Minibinder design against a DUF2314 domain-containing protein from Verrucomicrobiales

Target sequence: MKHSIFAAILLAGTTGLTLAEDKVKKHPEREDVAGIDSKDPEMIAAQKKARDTLMTFVRAIQRPEANKRYLLKVKITEGGETEHVWLEPVKWNDPGLLGRLAVEPVAIKKHKKGDIIAPLPDEVSDWVILSKDGAKQGGYTTDVVEKRETESAKEK

Starting binder sequence: SIYEELFKLLEENIEAGLEFLEELEKQSKDEFEREYLKQFRARVSEKKDKKTAYYFWYWFEAFRQ

The predicted pose of the binder on its target:
């Protein structure tokens, strides 16, 4: 029998890097993107990969599994402000896809957590499928955020 | 389907398509369908271009496989 890595977290000898990585992996909607440049080349590449692989997410959510969470990250805009936010899909068949905003936007005032959004496909900047056991599919921008948080923790 | 007719009309005459879209929204009894159609109409009306309608068609086609 395998014991979960979460039991090991209680040993306190683990660096904050492990706890920060687990937070982002398990709860990408709670990510902190402050300080990540919108022109960051790794972020741009991750967004492109997410868009290039979007059909993987589309096919998976048509047969949703109870042990998995499905999240879609989309760009929203108000005036000159742009923000990327995570949606929880609530409907994805005729006539299209709707998602519920998973967290309160920081910069966009016209939206609140729980708002229903019909995104355009070119507004998608990431997707992620999270299993309860910690396995992840997609989450390419999540990987970049996790990397940056790890880099920040090392500097402390 | 009625949505295929909508997309064809938007492609042929965007103003007529917007009128049809508004009528579909008005007649819908499903809260999620109405919200989707409302946002779809707002986006197409704002841009007044066929590209926006085509992006909404992408979802319709992607999920009907």
């Amino acid at each position: 029998m395998k014991h979960s890595i979460f039991a090991a977290i209680l040993l306190a000898g683990t660096t904050g890097l492990t706890l920060a990585e687990d937070k982002v992996k398990k709860h990408p909607e709670r990510e902190d993107v402050a300080g990540i440049d919108s022109k960051d080349p790794e972020m741009i590449a991750a967004q492109k990969k997410a868009r290039d692989t979007l059909m993987t997410f589309v096919r998976a959510i048509q047969r949703p599994e109870a042990n998995k969470r499905y999240l879609l990250k989309v760009k929203i805009t108000e005036g000159g402000e742009t923000e990327h936010v995570w949606l929880e899909p609530v409907k994805w068949n005729d006539p299209g896809l709707l998602g519920r905003l998973a967290v309160e936007p920081v910069a966009i005032k016209k939206h609140k957590k729980g708002d229903i959004i019909a995104p355009l496909p070119d507004e998608v900047s990431d997707w992620v499928i999270l299993s309860k056991d910690g396995a992840k599919q997609g989450g390419y921008t999540t990987d970049v955020v996790e990397k940056r948080e790890t880099e920040s923790a090392k500097e402390k | 389907s009625i949505y295929e007719e909508l997309f064809k009309l938007l492609e042929e005459n965007i103003e007529a398509g917007l009128e049809f879209l508004e009528e579909l929204e008005k007649q819908s009894k499903d809260e999620f369908e109405r919200e989707y159609l409302k946002q779809f109409r707002a986006r197409v009306s704002e841009k007044k271009d066929k590209k926006t309608a085509y992006y909404f068609w992408y979802w319709f086609e992607a999920f009907r496989q």

All structures and outcomes here are computed predictions, not laboratory measurements.

1. The first candidate makes binder mutations F32I, Q39R and F63I. In the starting design, the initial reference, F32 touches target V90, K91 and L98; Q39 hydrogen-bonds to the backbone of target I116 and A118; and F63 sits among target V58, I61, Q62, W92 and L97. The mutations are predicted to compromise affinity severely. No reliable complex emerges, and no single change can be blamed.

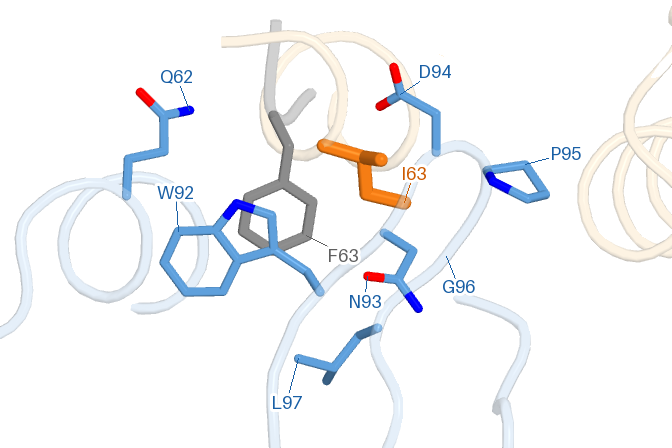
F63I near target Q62, W92 and L97, with the old side chain gray, the new one orange and target residues blue. Dashes in these pictures mark polar contacts in a single prediction; the text follows the consensus of the predictions, so the two can differ.

2. Y3W enlarges a binder ring resting on target P95. Put simply, the binder is predicted to stick about as tightly as before. Tryptophan also reaches target D94, to no evident benefit, so Y3 stays.

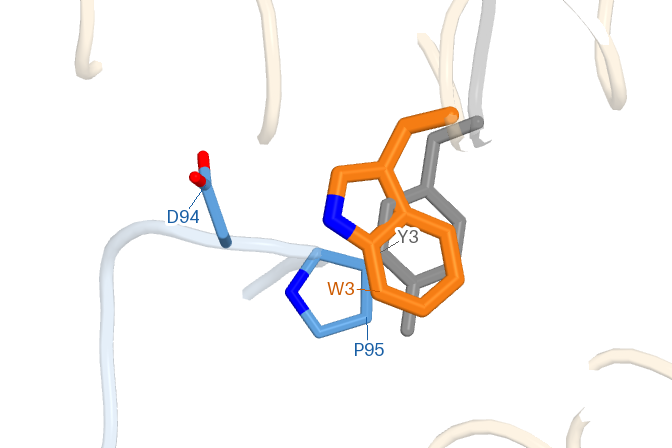
Y3W beside target D94 and P95.

3. R43E reverses the charge of a binder residue that touches target L120 and forms a salt bridge with target E123. The variant is a drop, with weaker predicted binding. Glutamate keeps the L120 contact but puts negative charge near E123, probably turning attraction into repulsion.

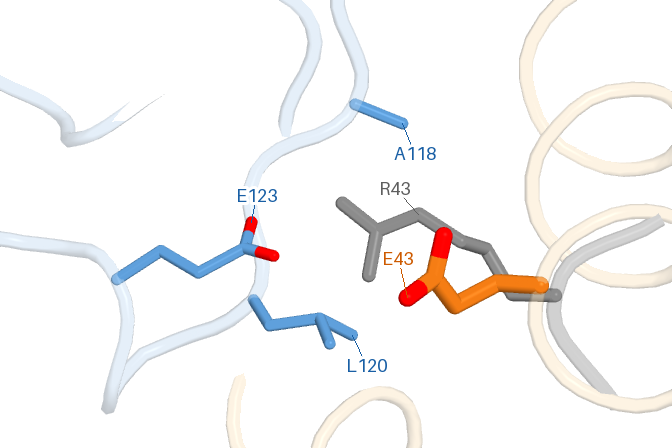
R43E with target A118, L120 and E123.

4. R43P replaces the same arginine, while R64G removes a binder side chain that grazes target D94. The pair sharply compromises predicted affinity, leaving no dependable binding mode. Proline cannot form the salt bridge, and both substitutions could destabilize their helices.

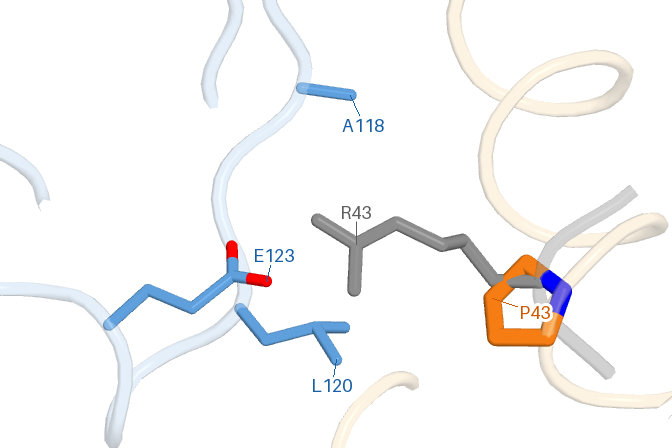
R43P near target A118, L120 and E123.

5. F32L shrinks the binder side chain against target V90, K91 and L98, and F60Y adds a hydroxyl to the ring on target P95. Put simply, the binder is predicted to stick more tightly, and this candidate becomes the reference. L32 retains K91 and L98, while Y60 extends to target D94. The hydroxyl may suit that polar edge, though neither mutation is tested alone.

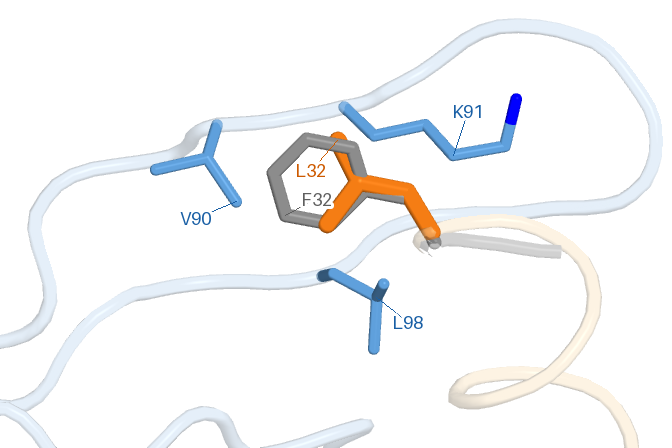
F32L with target V90, K91 and L98.

6. This candidate combines T52V, A62M and R64K. Binder T52 has no consistent target contact, A62 skims target M55, V58 and Q62, and R64 grazes target D94. The variant is a drop, predicted to bind worse. M62 settles against target L54, M55, V58 and P121, and V52 brushes target L120. However, K64 makes no lasting contact, binder Y55 loses target P121, and binder Y60 loses D94. Those losses may outweigh the added packing.

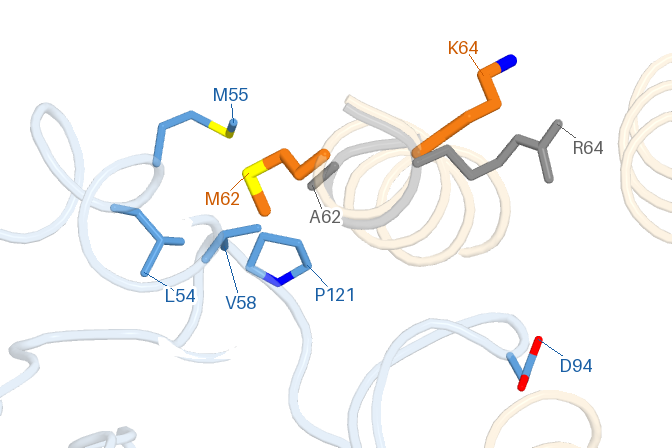
A62M and R64K with target L54, M55, V58, D94 and P121.

7. E35R reverses a binder charge beside target I116, and F63Y adds a hydroxyl to the ring near target V58, I61 and L97. The mutations greatly compromise predicted affinity. R35 keeps its contact, but Y63 leaves the largely hydrophobic pocket for target N93 and D94. That displacement is a plausible cause, although E35R may contribute.

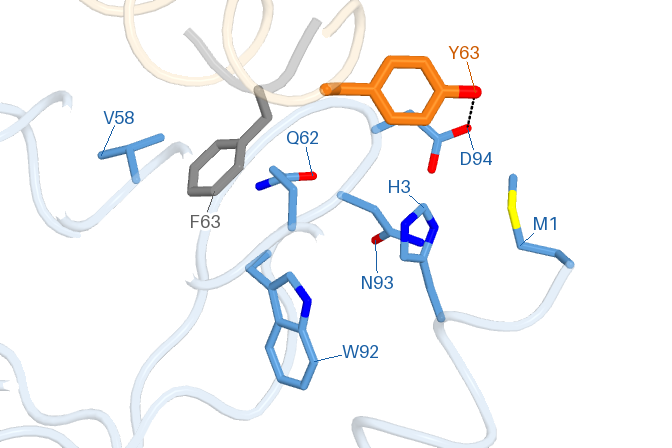
F63Y near target V58, Q62, W92, N93 and D94.

8. Y36H changes the binder ring lying across target P95, G96, L97, L98 and A118. Put simply, the binder is predicted to stick less tightly. Histidine reaches the same residues, though binder E33 loses P95. A smaller, more polar ring probably covers this nonpolar patch less well.

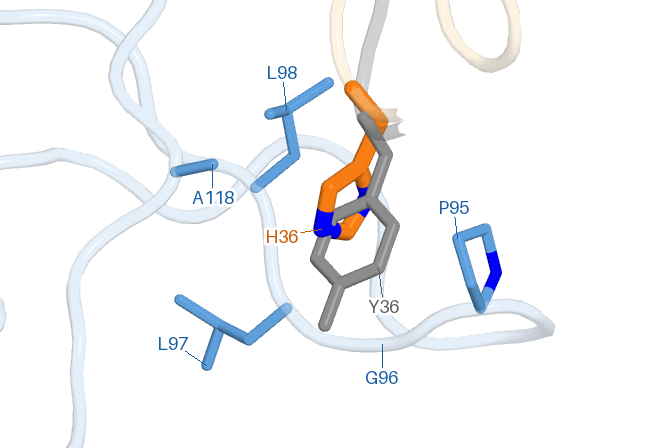
Y36H against target P95 through L98 and A118.

9. E33D, Y55H and A62E come together. Binder E33 touches target P95, Y55 lies along target L120, P121 and D122, and A62 lightly meets target M55, V58 and Q62. The variant is a drop, with far weaker predicted binding. D33 gains a salt bridge to target K91, H55 a hydrogen bond to D122, and E62 a backbone hydrogen bond with Q62, while binder W59 loses target L54. Placing glutamate against hydrophobic M55 may cost more than these bonds return.

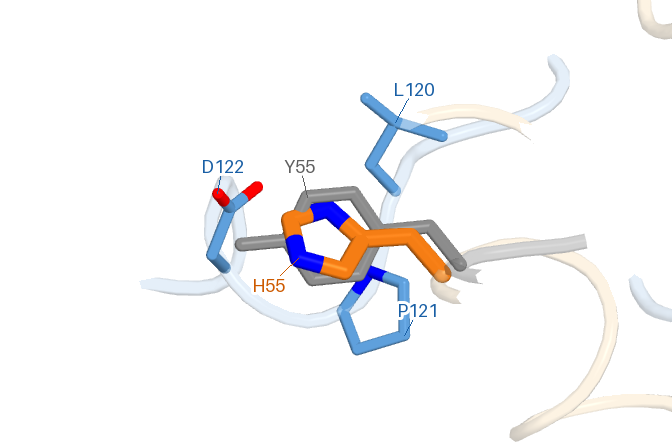
Y55H with target L120, P121 and D122.

10. E33D alone shortens the binder's acidic side chain beside target P95. The mutation spares predicted affinity, and the reference is unchanged. The K91 salt bridge reappears and binder L37 reaches P95, without net gain. The previous loss therefore probably involves Y55H, A62E or both.

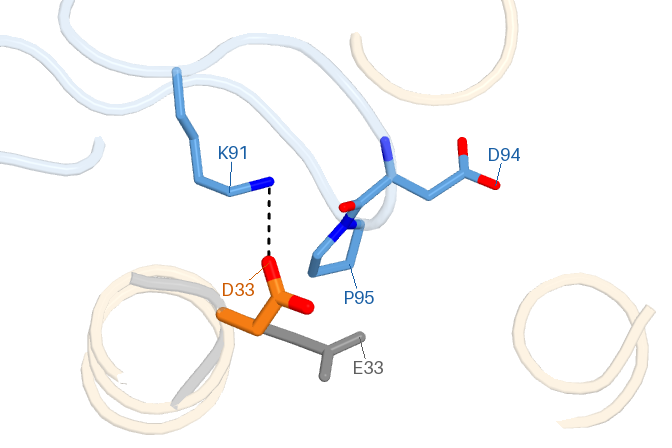
E33D with target K91, D94 and P95.

11. E33Y, Y36L and R43Y alter the binder's contacts with target P95, the P95–L98 stretch and E123, respectively. Put simply, the binder is predicted to stick much less tightly. Y33 keeps P95, but L36 misses target L97 and A118, and Y43 forms no salt bridge. Both losses fit the earlier results at positions 36 and 43, though their shares are unknown.

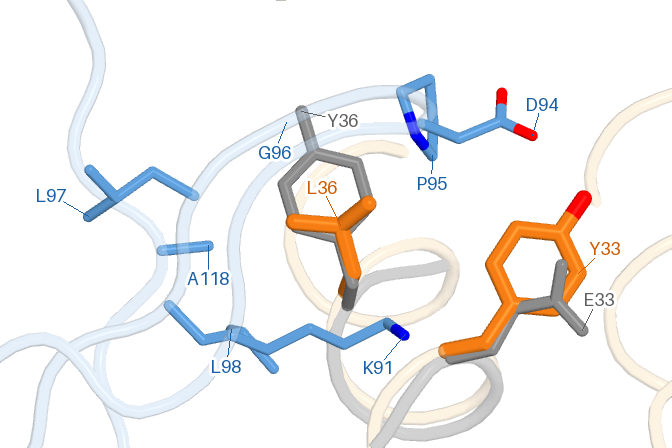
Y36L and E33Y near target K91, D94 through L98 and A118.

12. W59L replaces a binder tryptophan that nestles among target L54, L72, L97, P121 and V124 and hydrogen-bonds to the backbone of target P119. The variant is a drop, predicted to bind far worse. No credible complex is found. Leucine has neither the indole's breadth nor its NH donor, and both probably help anchor the binder.

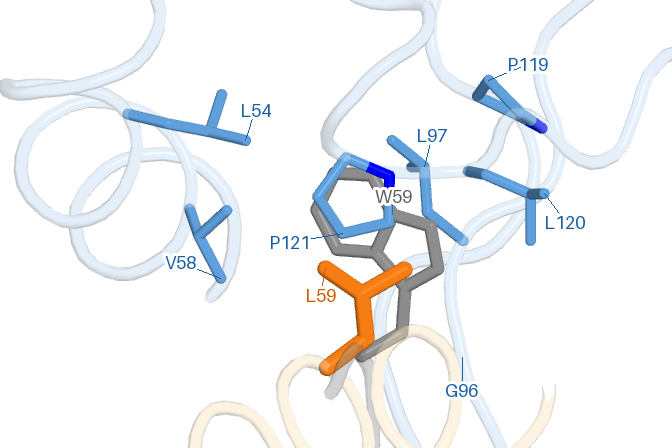
W59L near target L54, L97, P119 and P121.

13. Q39V removes the binder amide that hydrogen-bonds to the backbone of target I116 and A118 and lies against I117. The mutation heavily compromises predicted affinity, and the binder's placement becomes uncertain. Valine's side chain cannot form those bonds, and its branching is also unfavorable in a helix.

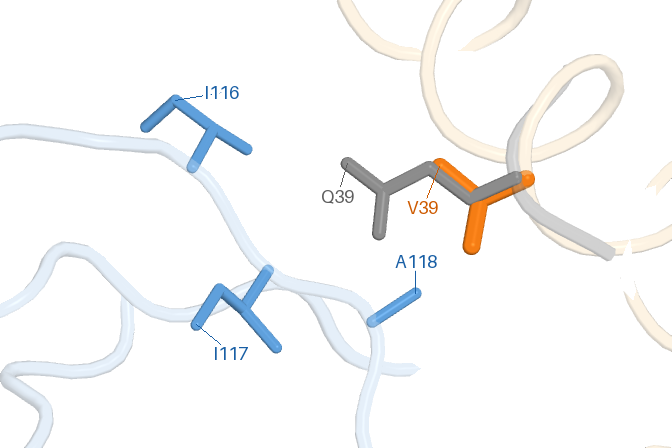
Q39V beside target I116, I117 and A118.

14. Y3H changes the binder ring on target D94 and P95, and L32K changes the leucine against target K91 and L98. Put simply, the binder is predicted to stick far less tightly, with no trustworthy docking. Lysine beside K91 could be repelled and would suit L98 poorly, but Y3H may share responsibility.

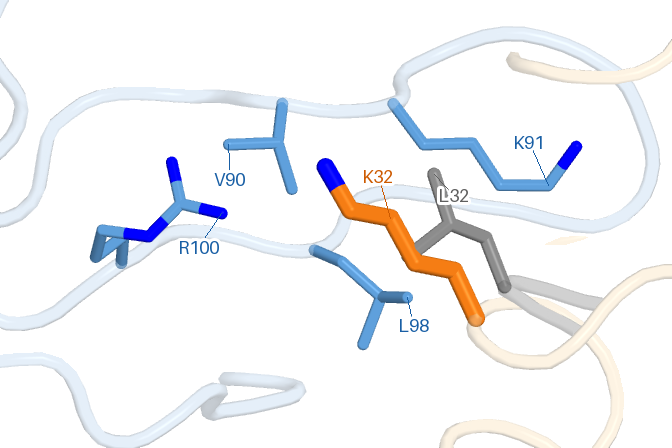
L32K, laid onto the reference's pose, near target V90, K91, L98 and R100.

15. Y58L replaces a binder ring touching target L54 and P121. The variant is a keeper, predicted to bind better, and becomes the reference. L58 only brushes P121, binder Y55 loses that residue, and binder W59 gains target L120. The contacts do not clearly explain the improvement, though less bulk may let W59 seat better.

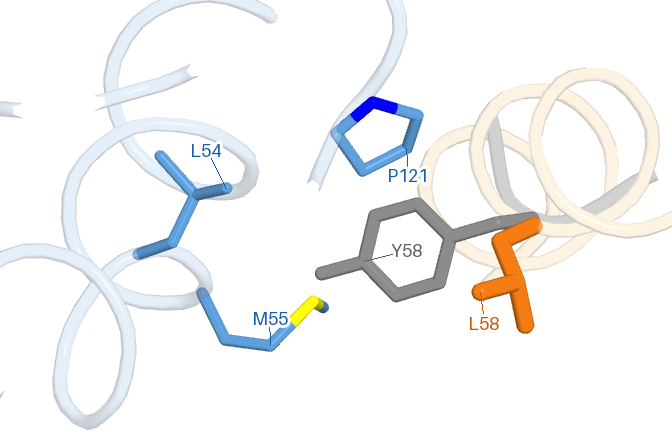
Y58L with target L54, M55 and P121.

16. F63Y is now made alone, at the binder ring enclosed by target V58, I61, Q62, W92 and L97. The mutation drastically compromises predicted affinity. Y63 keeps W92 but again shifts toward target N93 and D94, while binder W59 loses target L72 and L97. The pocket apparently cannot accommodate a hydroxyl, which could also account for candidate 7.

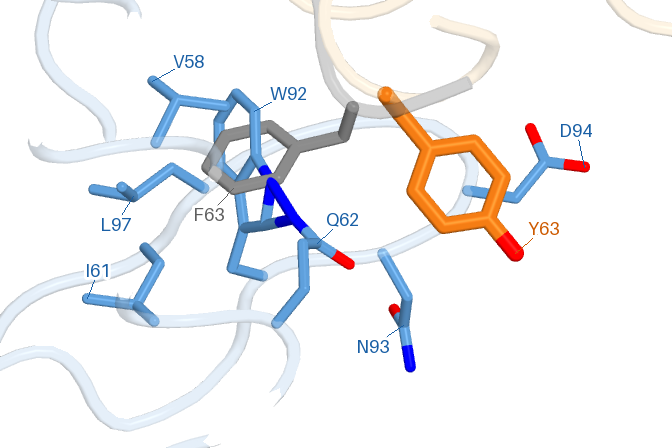
F63Y with target V58, I61, Q62, W92, N93, D94 and L97.

17. T52V swaps a hydroxyl for a methyl where the binder just reaches target L120. Put simply, the binder is predicted to stick much as before, and T52 stays. Valine meets L120 more fully, but this contact seems peripheral.

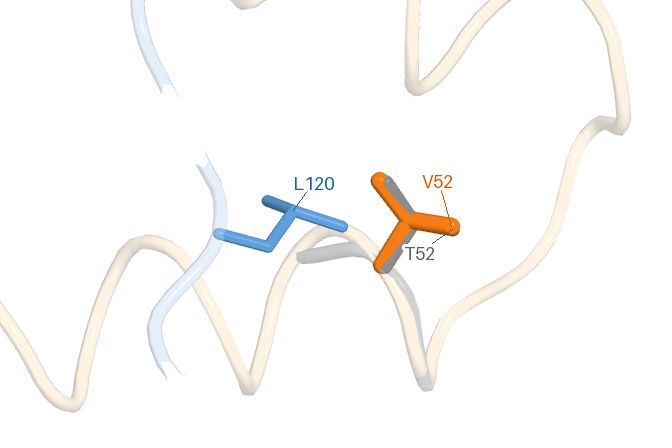
T52V beside target L120.

18. Q39L puts a nonpolar side chain of similar size where the binder hydrogen-bonds to target I116 and A118. The variant is a drop, with much weaker predicted binding. Leucine still touches I116, I117 and A118, and binder R43 gains a hydrogen bond to the A118 backbone, but glutamine's bonds are gone. Together with Q39V, this suggests that packing cannot replace the amide.

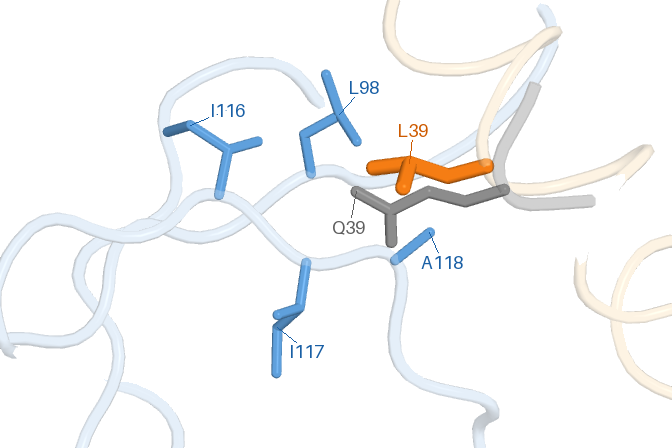
Q39L with target L98, I116, I117 and A118.

19. This candidate combines E35I, Y55Q and A62M. In the reference, binder E35 touches target L98, Y55 touches target L120 and D122, and A62 touches target M55. The mutations boost predicted affinity and are carried forward. I35 gives L98 a nonpolar partner, Q55 reaches P121 and hydrogen-bonds to the D122 backbone, and M62 spans target L54, M55 and P121. Binder R43 also bonds to the backbone of target A118. Each could help, but none is isolated, and A62M also appears in the weaker candidate 6.

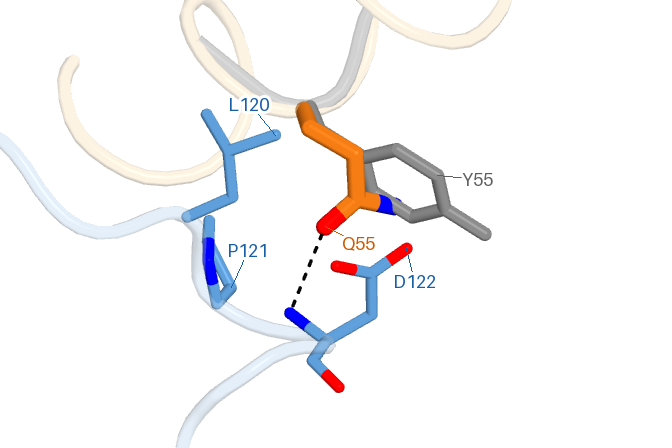
Y55Q with target L120, P121 and D122.

Candidate 19 is the best overall, carrying F32L, E35I, Y55Q, Y58L, F60Y and A62M. Its modelled interface is confident, and it is predicted to bind far better than the starting design.

Final binder sequence: SIYEELFKLLEENIEAGLEFLEELEKQSKDELERIYLKQFRARVSEKKDKKTAYQFWLWYEMFRQ

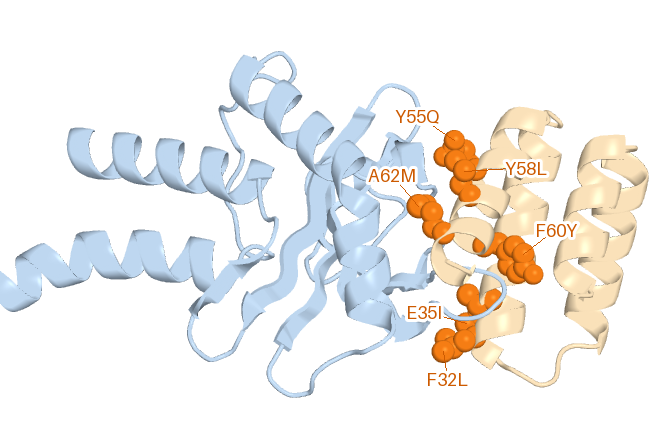
The final complex, with the target pale blue, the binder pale orange and side chains that differ from the start as orange spheres.

The predictions favor a hydrophobic core supported by precise polar contacts. On binder helix 4, they favor tryptophan at 59, filling the site around target L54, L97 and P121 and bonding to the P119 backbone, and phenylalanine at 63, against target V58, I61 and W92. On helix 3, they favor tyrosine at 36 over target P95–L98, glutamine at 39 for the backbone of target I116 and A118, and arginine at 43 opposite target E123.

Around that core, binder position 58 does better with leucine than tyrosine. Nonpolar residues at binder positions 32, 35 and 62, glutamine at 55 and tyrosine at 60 are supported only in combination. The conservative swaps at 3, 33 and 52 add contacts without predicted benefit.

The predictions argue against a hydroxyl on binder ring 63, smaller side chains at 36 or 59, nonpolar replacements at 39 and negative charge at 43. Less certainly, they disfavor lysine at 32 and glutamate at 62.